The target was the thiamine biosynthesis protein ThiS from Burkholderiales.

Target sequence: MSPDFLTIHTDRGPLRLPVGSTLADAVGLLLQAAPDAATVATAVNGEFVARSARADHALHDGDTVLCFSPITGG

Starting nanobody, numbered sequentially along the chain: EVQLVESGGGVVQPGGSLRLSCAASGFTLSNYFMYWYRQAAGIERELIASIFISGKIYYVDSVKGRFTISRDNSENTMYLQMNSLRAEDTGLYYCAKLDVDLSGWYSDFEPTAYWGQGTLVTVSS

Backbone model:
Amino acid sequence: MSPDFLTIHTDRGPLRLPVGSTLADAVGLLLQAAPDAATVATAVNGEFVARSARADHALHDGDTVLCFSPITGG
Amino acid sequence: EVQLVESGGGVVQPGGSLRLSCAASGFTLSNYFMYWYRQAAGIERELIASIFISGKIYYVDSVKGRFTISRDNSENTMYLQMNSLRAEDTGLYYCAKLDVDLSGWYSDFEPTAYWGQGTLVTVSS
Repeated sequence: MSPDFLTIHTDRGPLRLPVGSTLADAVGLLLQAAPDAATVATAVNGEFVARSARADHALHDGDTVLCFSPITGG
Repeated sequence: EVQLVESGGGVVQPGGSLRLSCAASGFTLSNYFMYWYRQAAGIERELIASIFISGKIYYVDSVKGRFTISRDNSENTMYLQMNSLRAEDTGLYYCAKLDVDLSGWYSDFEPTAYWGQGTLVTVSS
């Protein structure tokens, strides 16, 4: 039996994640693929999710996950 | 280089226990989705357990309550404690690391995993 996957949409394209993944899982992968973006803020479906809440923020198929710099003016 | 080395397989009677190890090198194990799969003769590999980057753990129904996945980050090693073993648990057990290429997720999910060589578990009387 293969694992089931969900798809989230990022500014870098679609990302397949195992069903049951949280935002912490997604950020872990995204930062490894782009390590020079080491300090990020995250939003899911247009809503900010604090770093401390990522581990408990379940993702669902079709969610939009954006990572961006939390400091504006740069 | 990325390597995964499974160990701890052997021959055991029904109801017995084994502890499998997956020693990882070339990467930090806790930064990736990690899996245990098994393959019985004549059957496709089956996912049986996973541990996510966040530490979240999942099992398929057939092993729930009998198998426990864990990891020891100081040893860069993942484990599978297998209790109450049954004849149907016989097979080659593999650990796998999900290799993610964001631009390459057009195709099937499983071909992008790194696999170990497997460790054989035989449950027979």

All structures and effects on binding described here were computed, and none has been tested by experiment.

## Round 1: I53L and L98R

Introduced into the binder, I53L and L98R gave a severely compromised predicted affinity. In the starting design, Ile53 of CDR2 lay against target Leu29 and hydrogen-bonded through its backbone to target Asp25, while Leu98 of CDR3 met target Phe5. The variant could not be placed reliably. A charge at a hydrophobic contact may have been costly, but the two mutations were not separated.

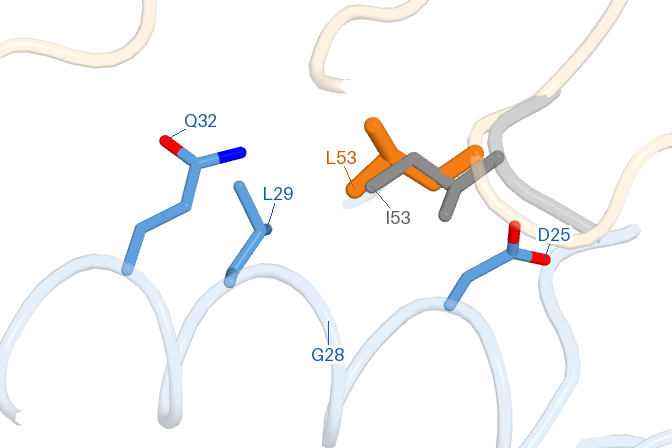
I53L near target Asp25, Gly28, Leu29 and Gln32, with the old side chain gray, the new one orange and target residues blue. Dashes in these pictures mark polar contacts in a single prediction; the text goes by what most predictions agree on, which may be fewer bonds.

## Round 2: I53L and L102Y

For this binder, I53L with L102Y was predicted to hinder binding. Tyr102 extended the contact with target Ala33 to Arg12 and Leu30, but Leu53 lost the backbone hydrogen bond to target Asp25, and binder Tyr32 lost its bond to target Gln32. The added packing apparently did not repay these losses.

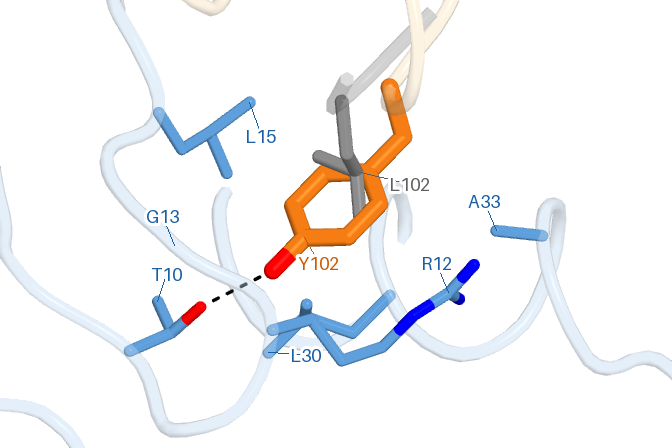
L102Y beside target Arg12, Leu30 and Ala33.

## Round 3: L102F

Given L102F, the variant was expected to bind about as well as the parent sequence, the best design so far. The ring reached target Arg12, Leu15 and Leu30 instead of Ala33, while binder Phe109 left target Arg16. An aromatic residue seemed tolerated without benefit, and leucine was kept.

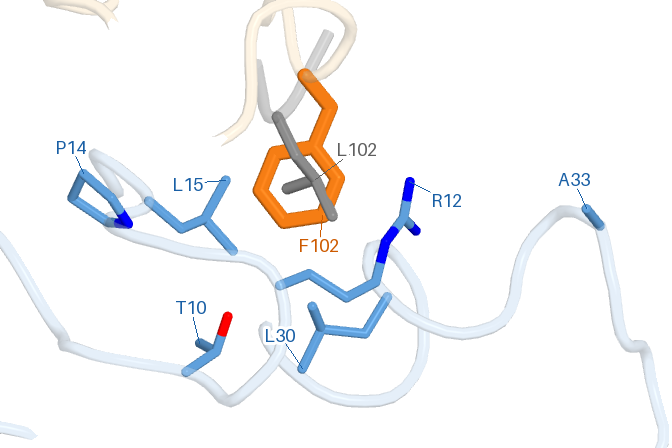
L102F among target Arg12, Leu15, Leu30 and Ala33.

## Round 4: F33I, L102D and F109K

Once the binder acquired F33I, L102D and F109K, the modelled complex was far less stable, with no dependable pose. Phe33 had covered target Leu17, Pro18, Asp25 and Leu29, Leu102 had met target Ala33, and Phe109 had rested on target Phe5 and Arg16. Removing two rings and adding two charges probably sacrificed too much hydrophobic packing.

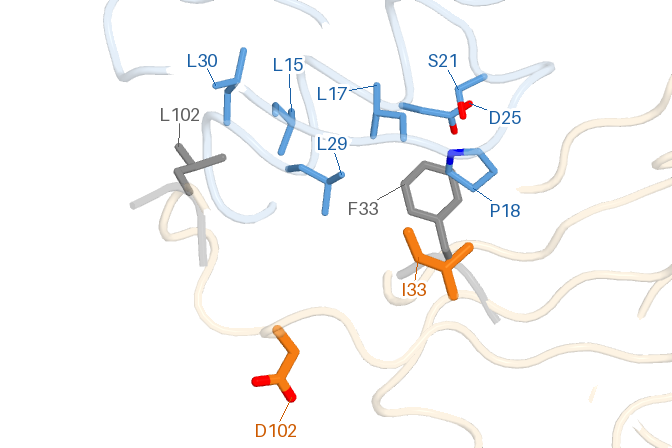
F33I and L102D with target Leu15, Leu17, Pro18, Asp25 and Leu29.

## Round 5: Y35H and F52G

Introducing Y35H and F52G greatly compromised the computed affinity and left the binding mode uncertain. Tyr35 had only grazed target Pro18, whereas Phe52 had spanned target Pro18, Gly20, Ser21 and Asp25. Since glycine has no side chain to cover that surface, F52G was the likelier cause, although it was not tested alone.

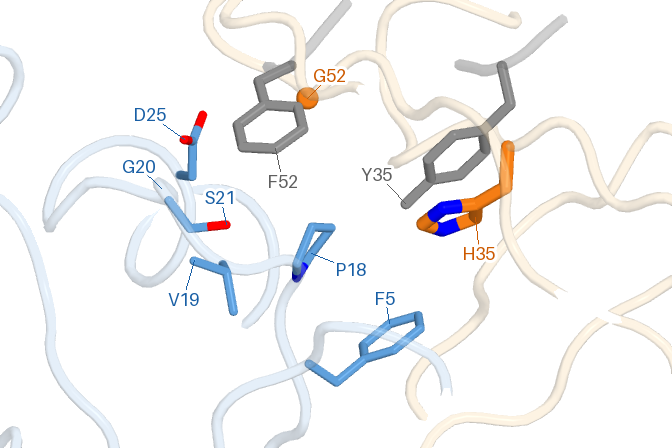
F52G and Y35H with target Pro18, Gly20, Ser21 and Asp25.

## Round 6: I53W and S54K

Together, I53W and S54K were predicted to hinder binding severely, and no convincing complex emerged. Both original residues had hydrogen-bonded to target Asp25 through their backbones, and the Ser54 hydroxyl had bonded to it as well. Although lysine can pair with aspartate, the bulkier pair may have disturbed this close arrangement.

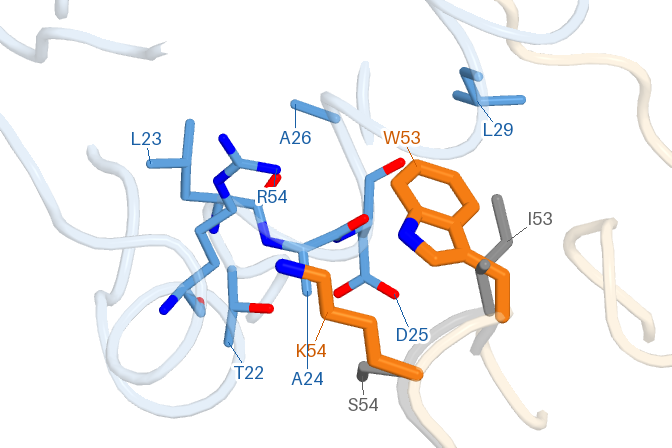
I53W and S54K laid onto the earlier design's pose, near target Ala24, Asp25 and Leu29.

## Round 7: K56R, Y58K and G104A

With K56R, Y58K and G104A, the variant was expected to roughly equal the parent sequence in binding, and was not adopted. Arg56 took over the hydrogen bond that Tyr58 had made to the backbone of target Gly20, and Lys58 bonded to that of target Val19. Position 104 remained unengaged, and binder Phe33 lost target Leu29. The contacts appeared redistributed without net gain.

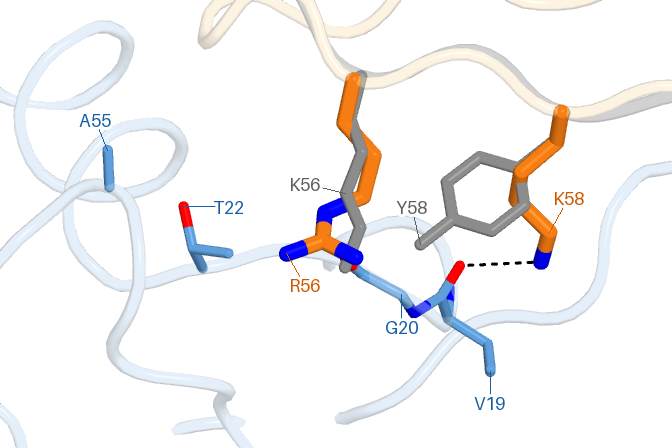
K56R and Y58K near target Val19, Gly20 and Thr22.

## Round 8: I53M

When the binder acquired I53M, the complex was predicted to be less stable. Met53 kept the backbone bond to target Asp25 and touched Gly28 as well as Leu29, but binder Asn31 lost its packing against target Gln32, and binder Tyr32 its hydrogen bond there. The compact, β-branched isoleucine may have suited this site better than a flexible methionine.

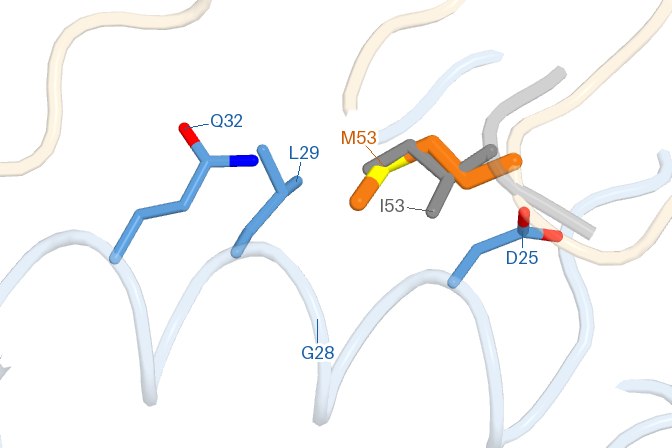
I53M beside target Asp25, Gly28, Leu29 and Gln32.

## Round 9: Y58E and E110D

Introduced together, Y58E and E110D improved the predicted affinity, and the variant became the parent sequence. Glu58 gave up the hydrogen bond to the backbone of target Gly20, and Asp110 lacked even the faint contact of Glu110 with target Ser2. Binder Phe52 and Phe109 also lost some packing, so the contacts did not explain the gain.

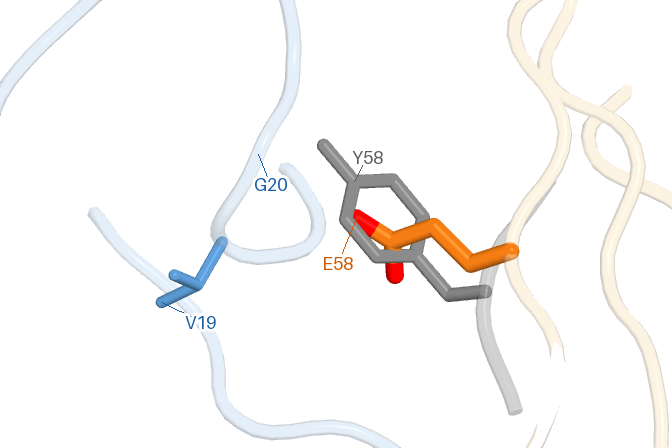
Y58E near target Val19 and Gly20.

## Round 10: F52R and L102G

For this binder, F52R with L102G strongly hindered modelled binding, leaving no reliable pose. Phe52 had lain across target Gly20, Ser21 and Asp25, and Leu102 by now contacted target Leu15, Leu29 and Ala33. Neither a charged arginine nor a glycine was likely to replace these nonpolar surfaces, though their separate costs were unknown.

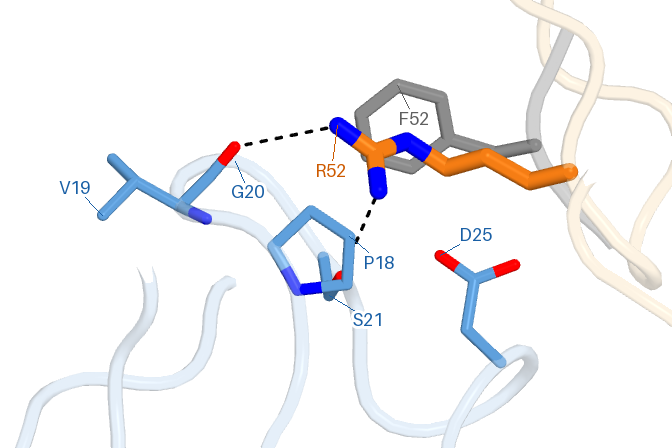
F52R beside target Gly20, Ser21 and Asp25.

## Round 11: F33R, F52M and Y106E

Given F33R, F52M and Y106E, the variant was expected to fall far short of the parent sequence in binding, and its position on the target was unresolved. Tyr106 had made no lasting contact, but the two phenylalanines had covered much of the target surface from Leu17 to Leu29. Losing both rings was a plausible explanation.

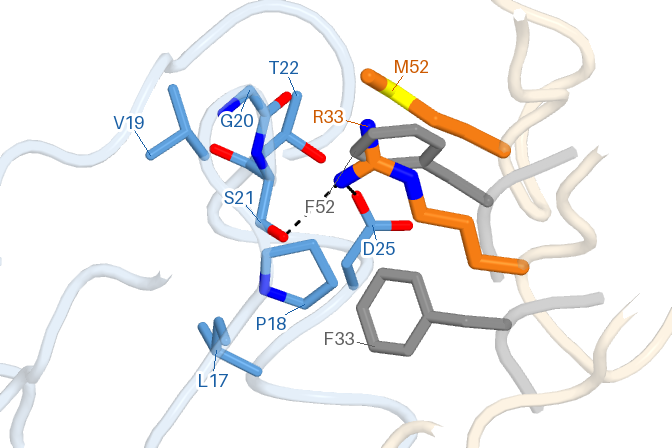
F33R and F52M with target Leu17, Pro18, Gly20, Ser21 and Asp25.

## Round 12: Y106L, S107A and D108P

After the binder acquired Y106L, S107A and D108P, the modelled complex was about as stable as before. None of the original residues had engaged the target steadily. Leu106 brushed target Arg12 and Gly13, Ala107 stayed free, and Pro108 met target Pro14. These additions seemed too modest to matter, and the mutations were not retained.

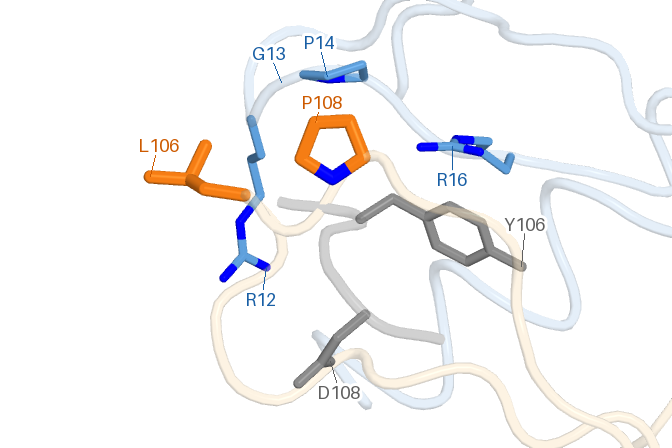
Y106L and D108P near target Arg12, Gly13 and Pro14, with the old binder laid onto the new pose.

## Round 13: Y32H

Introduced alone, Y32H gave an improved predicted affinity and was carried forward. Tyr32 had packed against and hydrogen-bonded to target Gln32, which His32 scarcely reached, while binder Asp110 gained a contact with target Phe5. The tyrosine's bond was thus dispensable, and the smaller ring may have let the binder settle differently.

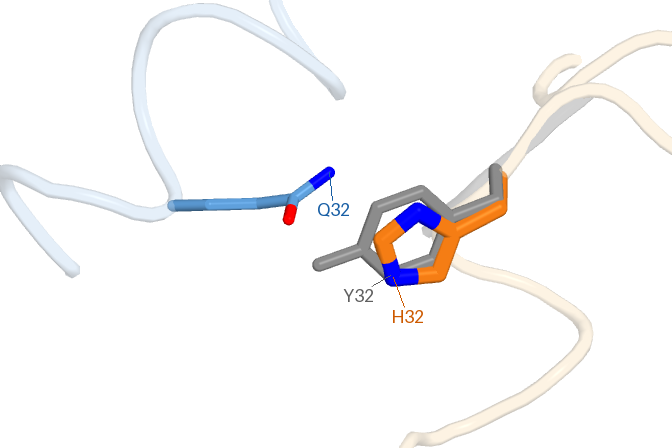
Y32H beside target Gln32.

## Round 14: S54F and G104A

In this background, S54F with G104A was predicted to hinder binding. Phe54 kept the backbone bond to target Asp25 and added packing on target Ala55, but had no hydroxyl to offer the carboxylate. Ala104 lost a backbone hydrogen bond that Gly104 now made to target Arg12. Either polar loss could have accounted for the decline.

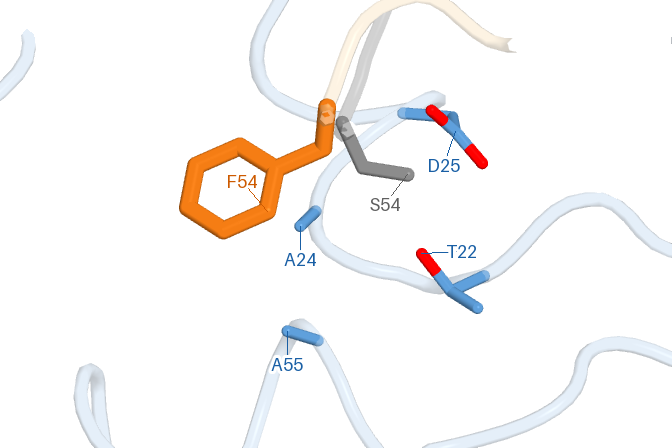
S54F near target Ala24, Asp25 and Ala55.

## Round 15: N31I, V100I and A113L

Given N31I, V100I and A113L, the variant was expected to surpass the parent sequence in binding, and replaced it. Ile31 preserved the backbone bond to target Gln32 and added packing there, Ile100 stayed against target Leu29, and Leu113 reached target Pro3, where alanine had made no steady contact. More nonpolar contact probably helped, although no single mutation could be credited.

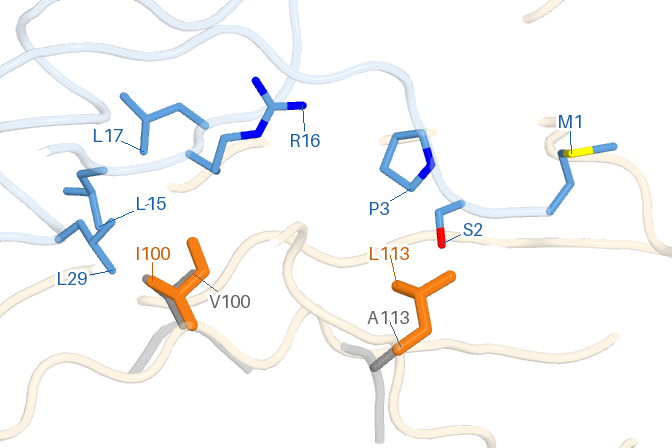
V100I and A113L with target Pro3, Leu15, Leu17 and Leu29.

## Round 16: Y35N and Y106E

Once the binder acquired Y35N and Y106E, the computed complex was less stable. Tyr35 had rested on target Pro3. Tyr106, once unengaged, now lay among target Thr10, Arg12, Gly13, Leu15 and Leu30 in the parent sequence, with a main-chain bond to Arg12. Neither replacement held a steady contact, and binder Ser107 lost its main-chain bond to target Pro14. A new bond between binder Arg45 and target Met1 apparently did not compensate.

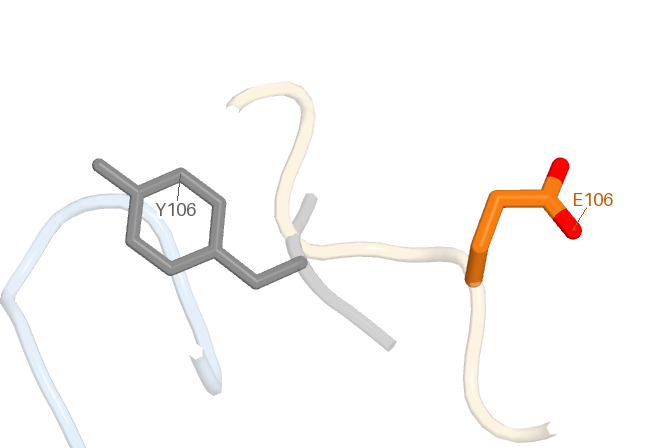
Y106E with the old binder laid onto the new pose and no target residue near enough to be drawn.

## Round 17: I31N and Y106L

Introduced into the binder, I31N and Y106L largely conserved the predicted affinity, and the parent sequence stood. Asn31 engaged target Gln32 as isoleucine had. Leu106 lost target Thr10 and Leu30 but kept the main-chain bond to Arg12 and packing on Arg12, Gly13 and Leu15. This suggested that position 106 did not require a ring, nor position 31 an isoleucine.

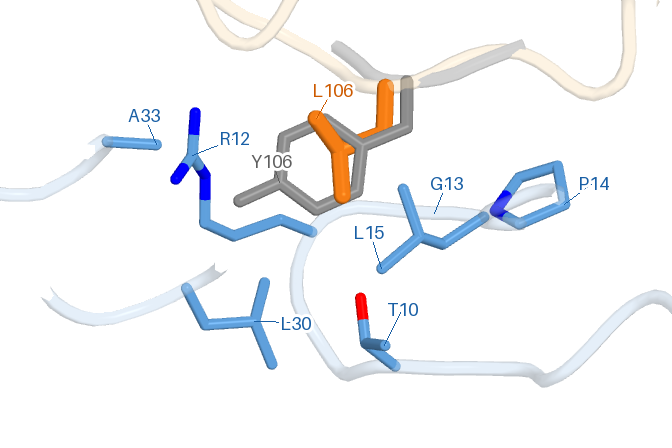
Y106L among target Thr10, Arg12, Gly13, Leu15 and Leu30.

## Round 18: L113D

For this binder, L113D was predicted to hinder binding. Asp113 lost the contact with target Pro3, whose nonpolar ring offers little to a carboxylate. Binder Tyr106 also stopped packing against target Arg12, and binder Ser107 lost its bond to target Pro14, suggesting that Leu113 helped position CDR3.

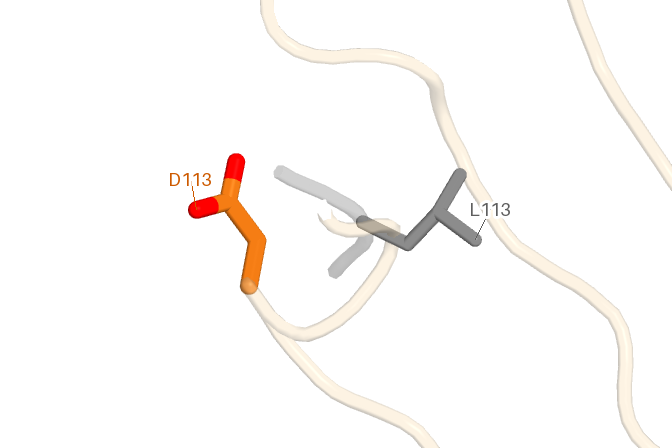
L113D with the old binder laid onto the new pose and no target residue within drawing distance.

## Round 19: D110L

Given D110L, the variant was expected to roughly match the parent sequence in binding, and was not kept. Asp110 had touched target Phe5 and formed a salt bridge with target Arg16. Leu110 simply leaned on that arginine, and binder Ser107 lost its bond to target Pro14. Nonpolar packing may have offset these losses.

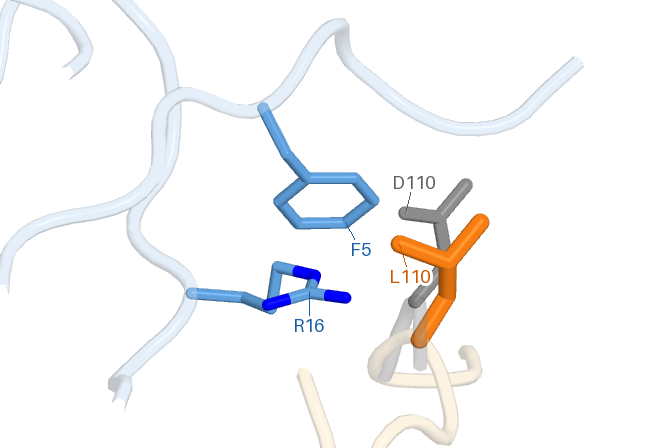
D110L beside target Phe5 and Arg16.

## The final design and the preferences of ThiS

The best design arose in round 15. It carried N31I, Y32H, Y58E, V100I, E110D and A113L, and was predicted to bind far better than the starting nanobody, through a confidently modelled interface.

Final sequence: EVQLVESGGGVVQPGGSLRLSCAASGFTLSIHFMYWYRQAAGIERELIASIFISGKIEYVDSVKGRFTISRDNSENTMYLQMNSLRAEDTGLYYCAKLDIDLSGWYSDFDPTLYWGQGTLVTVSS

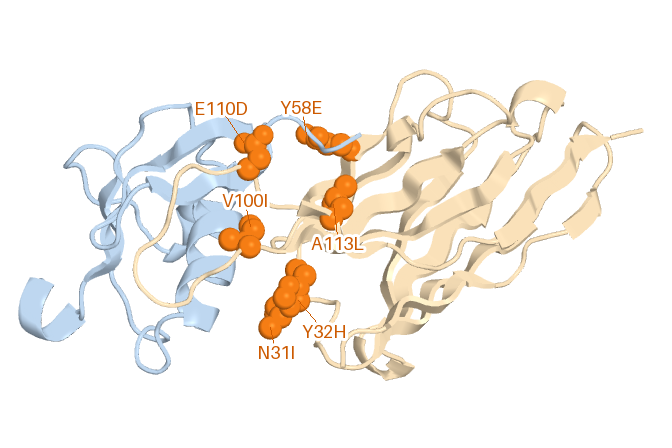
The final complex, with the target pale blue, the binder pale orange and side chains that differ from the start as orange spheres.

The predictions favored a binder with aromatic Phe33 and Phe52 over the target surface from Leu17 to Asp25, a β-branched Ile53 against target Leu29, and a small Ser54 donating hydrogen bonds to target Asp25. Every variant altering this core fared worse, although only position 53 was changed alone. Nearby, histidine was preferred to tyrosine at binder position 32.

In CDR3, the models favored hydrophobic side chains: Leu98 on target Phe5 and Pro18, Ile100 and Leu102 on target Leu29, tyrosine or leucine at 106 near target Arg12 and Leu15, and Leu113 on target Pro3. Main-chain bonds to target Arg12 and Pro14 accompanied this packing, while binder positions 31, 56, 58 and 110 accepted alternatives. The predictions argued against placing charges or glycine at the hydrophobic contacts, and against enlarging the binder residues that held target Asp25, even where extra bulk added contacts.